# Binding a Bacillota LuxR family regulator with a helical miniprotein

This site asks a binder to satisfy two kinds of chemistry at once. Exposed hydrophobic side chains need nonpolar cover, while nearby arginines, amides and backbone groups need polar partners to replace the water they lose. The target is a LuxR family transcriptional regulator from Bacillota, possibly a single domain of it, and the binder has 86 residues.

Target sequence: MHIMLFDDHELFAKSLEISISNSVTKFETYTSPANILNILEKKLPDILLMDIHMGDFNGLDISQMILEKYPSLKIIFLSGYDLVEYHNKAIKMGAKGFISKNISINSLIGKIKLVADGAIIFPKYDSEIEPLTDREKEILQLTSEGLRQQEVADKLFISRRTVNNHIQTINEKFSVNSSIAATVRGIELGIVKLKHKK

Starting binder: SQKEIIMANYKELVSLADKFVAGEEVDMQELKLAQAKGVFVDPELNQLIANWDHADSADSDEEIKNLQTFYMQKIADRVEELIKQQ

All structures and effects on binding here come from computational prediction and should be read as plausible estimates, not measurements.

Every change is made in the binder. Each variant is built on and compared with the reference, the best design up to that point.

## 1. Ile5→Lys + Ser57→Ala

Ile5, in helix 1, has no steady target contact. Ser57, in helix 3, hydrogen-bonds to target Gln149 and Asn164 and, through its backbone, to target Arg160.

The pair is predicted to strengthen binding and becomes the reference. Lys5 also stays clear of the target. Ala57 keeps only the backbone bond, and binder Asp56 loses its own bond to Arg160. The serine hydroxyl thus appears dispensable, but the contacts do not explain the gain, and neither change can be credited alone.

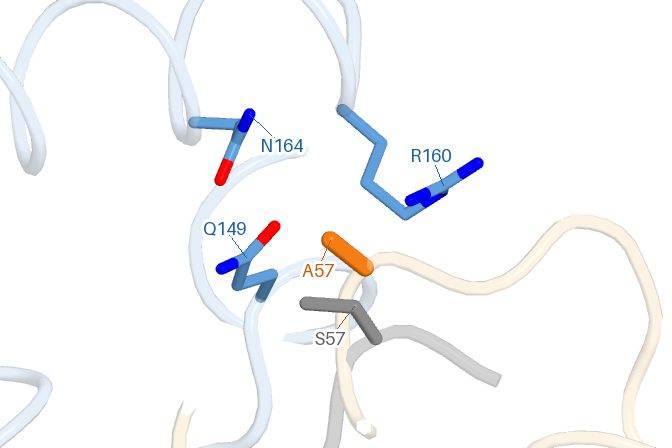
Ser57→Ala beside target Gln149, Arg160 and Asn164, with the old side chain gray, the new one orange and target residues blue. Throughout, dashed lines are the polar contacts of just the one model drawn; the text follows the consensus of the predictions, so the two can differ.

## 2. Ala36→Leu + Asp53→Glu

Ala36, in helix 2, grazes target Ile180 and Val184. Asp53, in helix 3, lies against target Ser178, Ser179 and Ile180, hydrogen-bonding to both the side chain and backbone of Ser179.

The result is a large predicted loss, with no reliable binding arrangement. Glutamate keeps the charge but may overshoot Ser179, while leucine may crowd the hydrophobic patch.

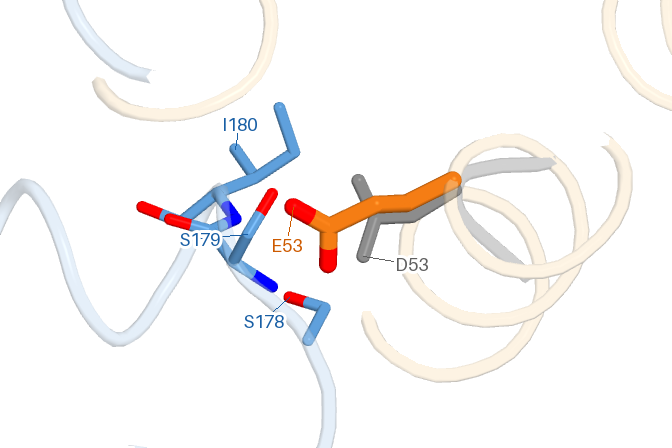
Asp53→Glu, overlaid on the reference pose, with target Ser178, Ser179 and Ile180.

## 3. Ala58→Arg + Asp59→Leu

Both positions lie in the loop after helix 3. The backbone of Ala58 hydrogen-bonds to target Arg160, which Asp59 only brushes.

This variant comes out far behind in the prediction and cannot be placed with confidence. Adding a positive charge and removing a negative one probably suits the loop poorly to target Arg160 and Arg161.

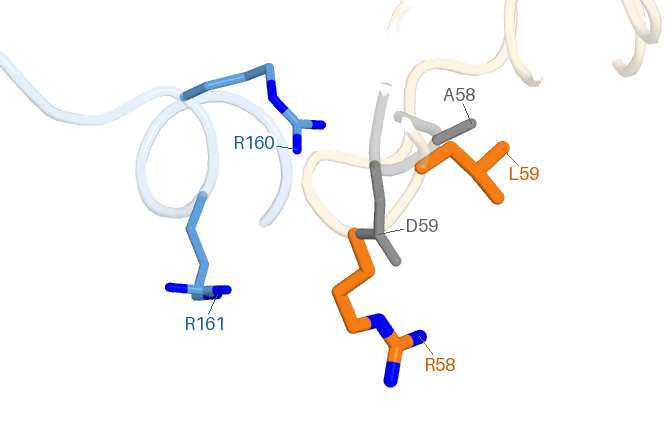
Ala58→Arg + Asp59→Leu, overlaid on the reference pose, near target Arg160 and Arg161.

## 4. Ala50→Ser

Ala50, in helix 3, rests against target Asn177.

This small change is computed to be strongly unfavorable, leaving the docking uncertain. The added hydroxyl may be buried without a partner, or serine may destabilize the helix. Even a polar target residue can apparently be better served by a methyl group.

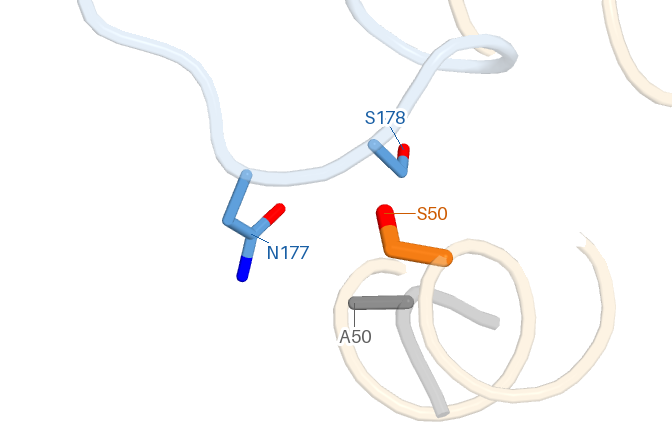
Ala50→Ser, overlaid on the reference pose, facing target Asn177 and Ser178.

## 5. Trp52→Phe + Ala58→Tyr

Trp52, in helix 3, makes only glancing contact with target Ile180. Ala58 has its backbone bond to target Arg160.

Binding is predicted to weaken sharply, and no dependable pose emerges. Arginine and tyrosine at 58 have now both accompanied losses, suggesting little tolerance for bulk, though neither is tested alone. The smaller ring at 52 might also loosen the binder's own packing.

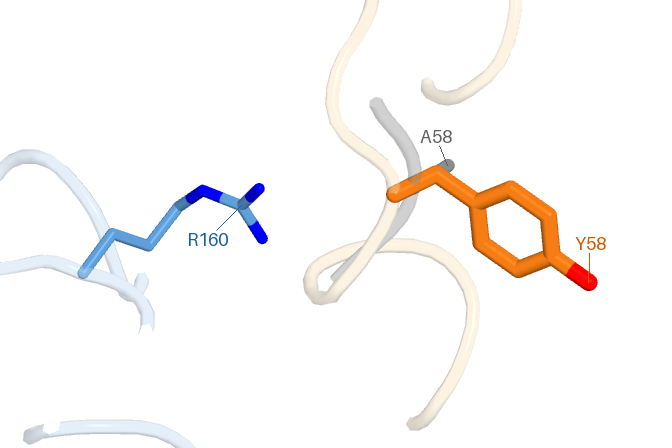
Ala58→Tyr, overlaid on the reference pose, next to target Arg160.

## 6. Leu33→Pro + Ala57→Pro

Leu33, in helix 2, packs against target Leu194, and the backbone of Ala57 bonds to target Arg160.

The prolines are predicted to be very harmful, with no convincing complex. Proline lacks a backbone NH and restricts the chain's angles, so either could distort a helix that faces the target.

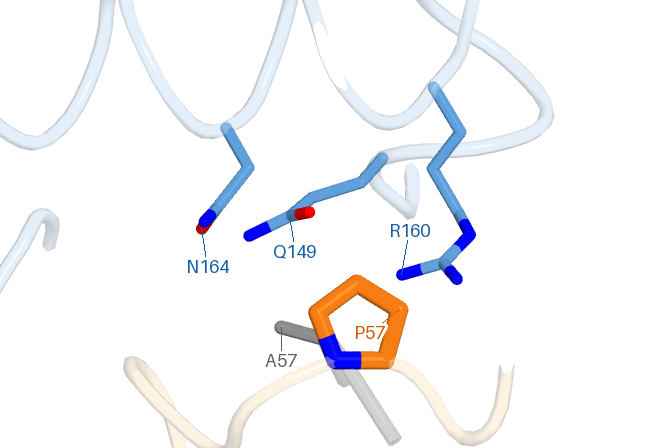
Ala57→Pro, overlaid on the reference pose, among target Gln149, Arg160 and Asn164.

## 7. Gln2→Pro + Ala76→Lys

Gln2, at the start of helix 1, touches target Tyr81. Ala76, in helix 4, has no lasting target contact.

The variant comes out ahead in the prediction and becomes the reference, retaining Lys5 and Ala57. Neither new residue holds a steady contact, so the interface offers no explanation. Proline often fits a helix's first turn, which needs no backbone NH there, so one possibility is a better-ordered binder.

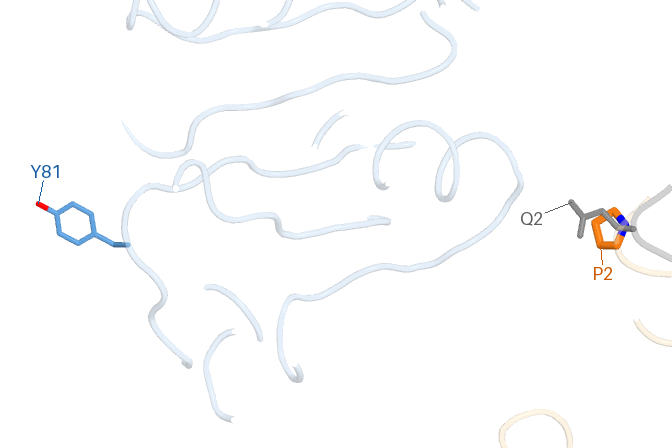
Gln2→Pro with target Tyr81.

## 8. Ile6→Leu

Ile6 sits in helix 1 without steady contact with the target.

Exchanging it for its isomer brings a large predicted loss. Leu6 makes no steady contact either, yet the binder shifts, and its Trp52 now packs against target Ile180. The different branching may disturb packing within the binder and so alter its binding face.

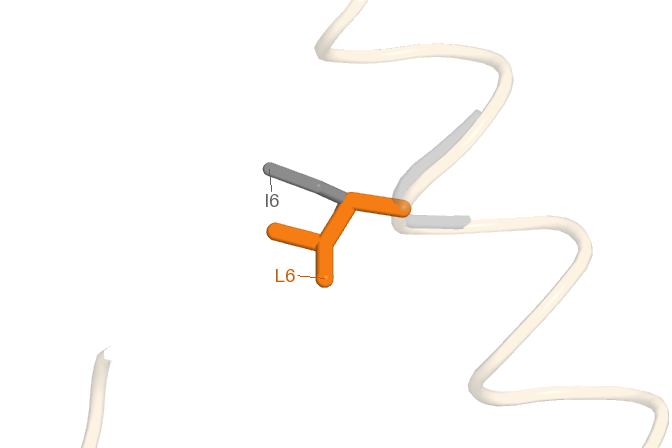
Ile6→Leu, with the reference binder overlaid on the new pose and no target residue near enough to show.

## 9. Phe40→Tyr + Ala57→Val

Phe40, in the loop after helix 2, packs against target Ala181 and Val184. Ala57 bonds through its backbone to target Arg160.

Together the changes are computed to be strongly unfavorable. The pose moves, and Tyr40 merely skims target Tyr81, Ala181, Val184, Arg185 and Glu188, while Val57 retains the backbone bond. The hydroxyl may keep the ring from seating, or the branched valine may strain the end of helix 3.

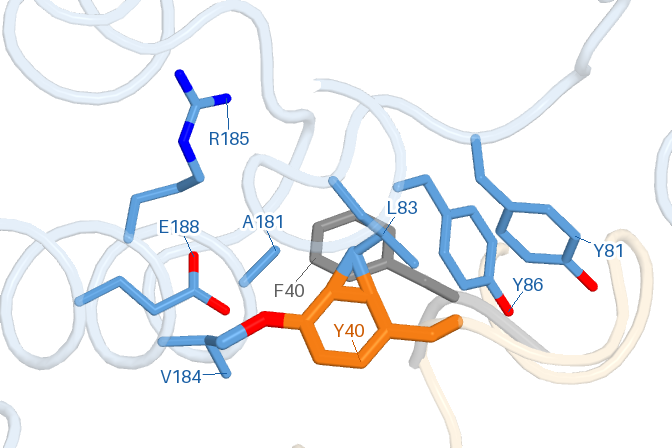
Phe40→Tyr, with the reference binder overlaid on the new pose, near target Tyr81, Ala181, Val184, Arg185 and Glu188.

## 10. Asp53→His + Asp61→Tyr

Asp53 hydrogen-bonds to target Ser179, and Asp61, in helix 4, forms a salt bridge with target Arg148.

The variant falls far behind in the prediction, without a trustworthy pose. Both carboxylates give way to bulky rings, which probably cannot reproduce their interactions. Together with variant 2, this hints that 53 needs a short acid, although both tests involve a second change.

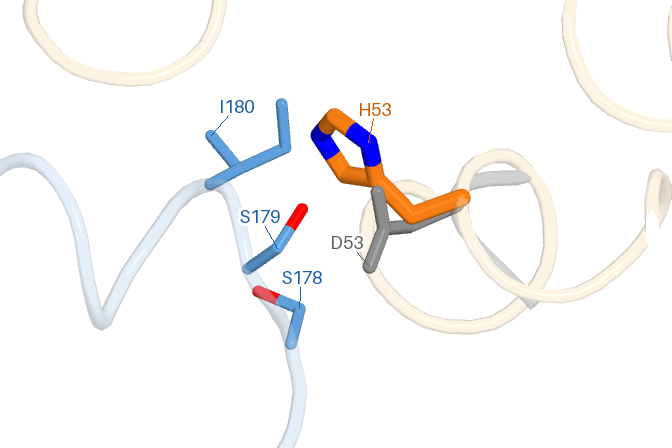
Asp53→His, overlaid on the reference pose, with target Ser178, Ser179 and Ile180.

## 11. Gln35→Ile + Ala36→Leu

These helix 2 neighbors both lightly touch target Ile180, and Ala36 also reaches target Val184.

The pair is predicted to weaken binding greatly. Both new side chains pack against Ile180, and Leu36 also meets target Thr183 and Val184, but the binder is displaced. Its Lys32 loses a bond to the backbone of target Leu147, and its Val39 and Phe40 leave target Ala181. The extra bulk seems to act as a wedge, consistent with the earlier variant containing Leu36.

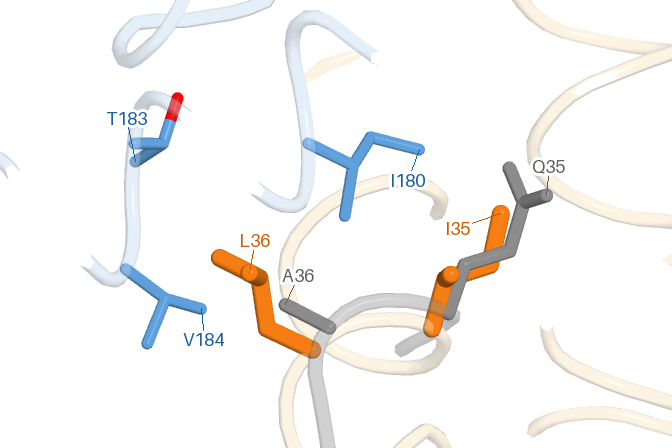
Gln35→Ile + Ala36→Leu, with the reference binder overlaid on the new pose, against target Ile180, Thr183 and Val184.

## 12. Phe40→Asp + His54→Gln

Phe40 covers target Ala181 and Val184, whereas His54, in helix 3, has no steady partner on the target.

The combination is predicted to be roughly harmless, and the reference stays. In a shifted pose, Asp40 has no lasting contact and Gln54 hydrogen-bonds to target Gln168. That bond may offset the lost packing, or the ring may contribute little. Either way, lost packing at 40 is unlikely to explain variant 9 by itself.

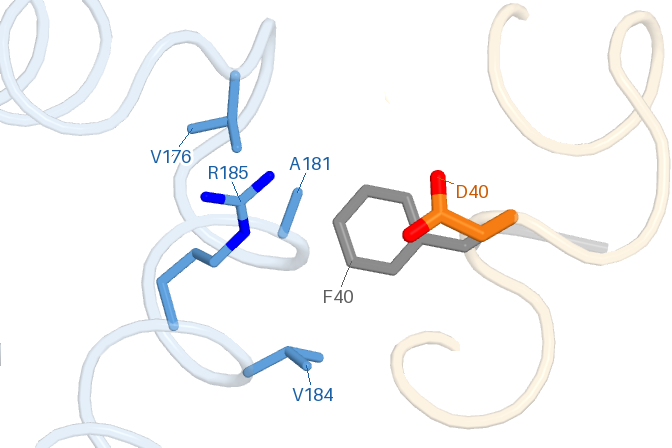
Phe40→Asp with target Val176, Ala181, Val184 and Arg185.

## 13. Gln29→Arg + Asp56→Glu

Gln29, in helix 2, lies against target Glu145. Asp56, in helix 3, packs against target Arg148 and Gln149 and bonds to the latter's backbone.

Predicted binding is essentially unchanged, so neither change is kept. Arg29 stays on Glu145 and bonds to the backbone of target Lys195, but approaches the like charge of target Lys197. Glu56 preserves the aspartate's contacts and gains a backbone bond to target Arg160 as binder Ala57 loses one. These trades plausibly cancel.

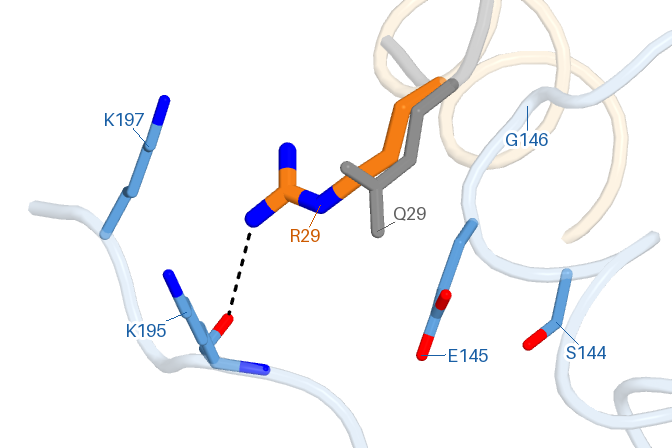
Gln29→Arg, with the reference binder overlaid on the new pose, near target Glu145, Lys195 and Lys197.

## 14. Lys32→Glu

Lys32, in helix 2, hydrogen-bonds to the backbone of target Thr143 and Leu147 and packs against target Gly146 and Ile180.

The charge reversal produces a large predicted loss. Glu32 keeps only the Ile180 contact. As the pose shifts, binder Gln35 settles on Ile180, Asp53 leaves it, and Ala57 loses its bond to target Arg160. Lysine can donate hydrogen bonds to backbone carbonyls and glutamate cannot, so an anchor has probably been removed.

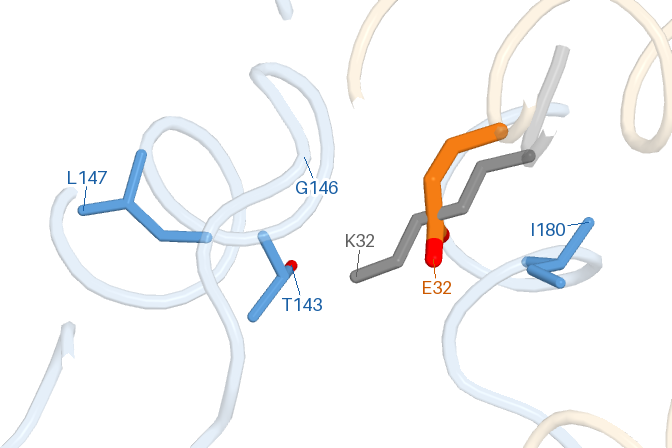
Lys32→Glu beside target Thr143, Gly146, Leu147 and Ile180.

## 15. Ala34→Ile

Ala34 lies in helix 2 with no steady target contact.

The change is predicted to be very harmful. Ile34 gains no contact, and although binder Pro43 now meets target Lys101, the contacts do not account for the loss. A bulky, branched residue may fit poorly within the binder.

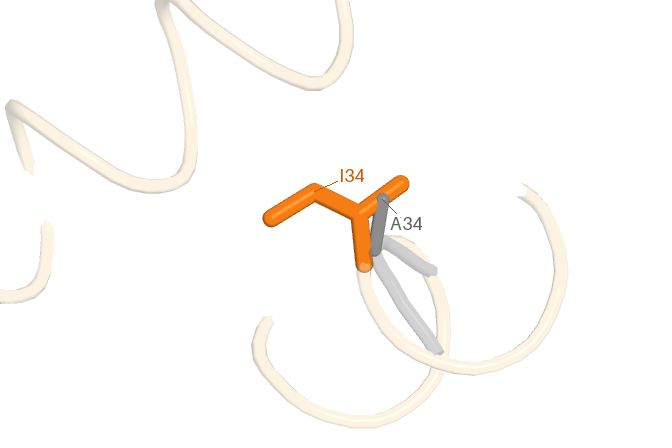
Ala34→Ile, with the reference binder overlaid on the new pose and no target residue close enough to draw.

## 16. Glu25→Lys

Glu25, in the loop before helix 2, makes no steady contact with the target.

This change is predicted to be helpful, and the variant becomes the reference. Lys25 also stays off the target, but binder Phe40 gains a backbone-to-backbone hydrogen bond with target Tyr81. The effect is presumably indirect, perhaps through loop shape or the acidic binder's reduced negative charge.

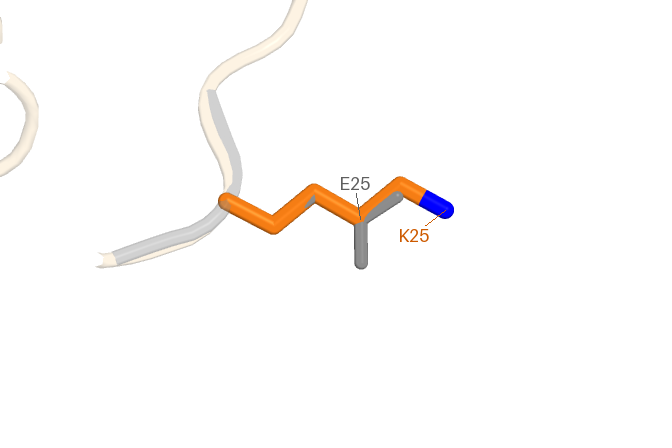
Glu25→Lys, with the previous reference overlaid on the new pose and no target residue within drawing range.

## The resulting design

The best design carries Gln2→Pro + Ile5→Lys + Glu25→Lys + Ser57→Ala + Ala76→Lys. It comes out far ahead of the start in the prediction, with a confidently modelled interface.

Final binder: SPKEKIMANYKELVSLADKFVAGEKVDMQELKLAQAKGVFVDPELNQLIANWDHADAADSDEEIKNLQTFYMQKIKDRVEELIKQQ

Of the changed residues, only Ala57 contacts the target steadily, yet the modelled interface is broader. Binder Val41 bonds to the backbone of target Gly80, and binder Pro43 packs against target His9, Phe12 and Lys101. The binder's Glu44 and Asn46 hydrogen-bond to target Leu11 and Asn102, respectively, and its Asp59 forms a salt bridge with target Arg161.

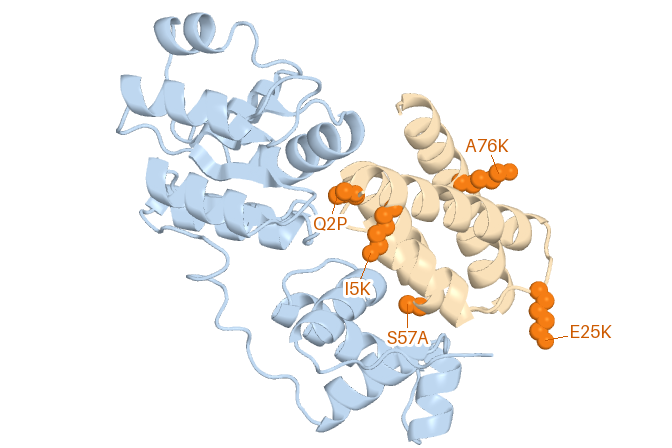
The final complex, with the target pale blue, the binder pale orange and side chains that differ from the start as orange spheres.

## What this target wants

The predictions favor a positive hydrogen-bond donor at binder position 32, facing the backbone of target Thr143 and Leu147, and alanine at 50 against target Asn177. Both are supported by single changes.

Paired changes suggest keeping binder Asp53 at target Ser179, acids at 59 and 61 near the target's arginines, and small residues at 36, 57 and 58. Position 56 appears to accept either acid. Binder Leu33, Val39, Phe40 and Ile49 supply nonpolar packing on target Leu194, Ala181, Val184 and Ile180, though the ring at 40 may be replaceable.

The predictions disfavor added bulk against target Ile180 and Val184, and proline in the target-facing helices. Away from the interface, they favor Lys25 and leaving the binder's Ile6 and Ala34 alone.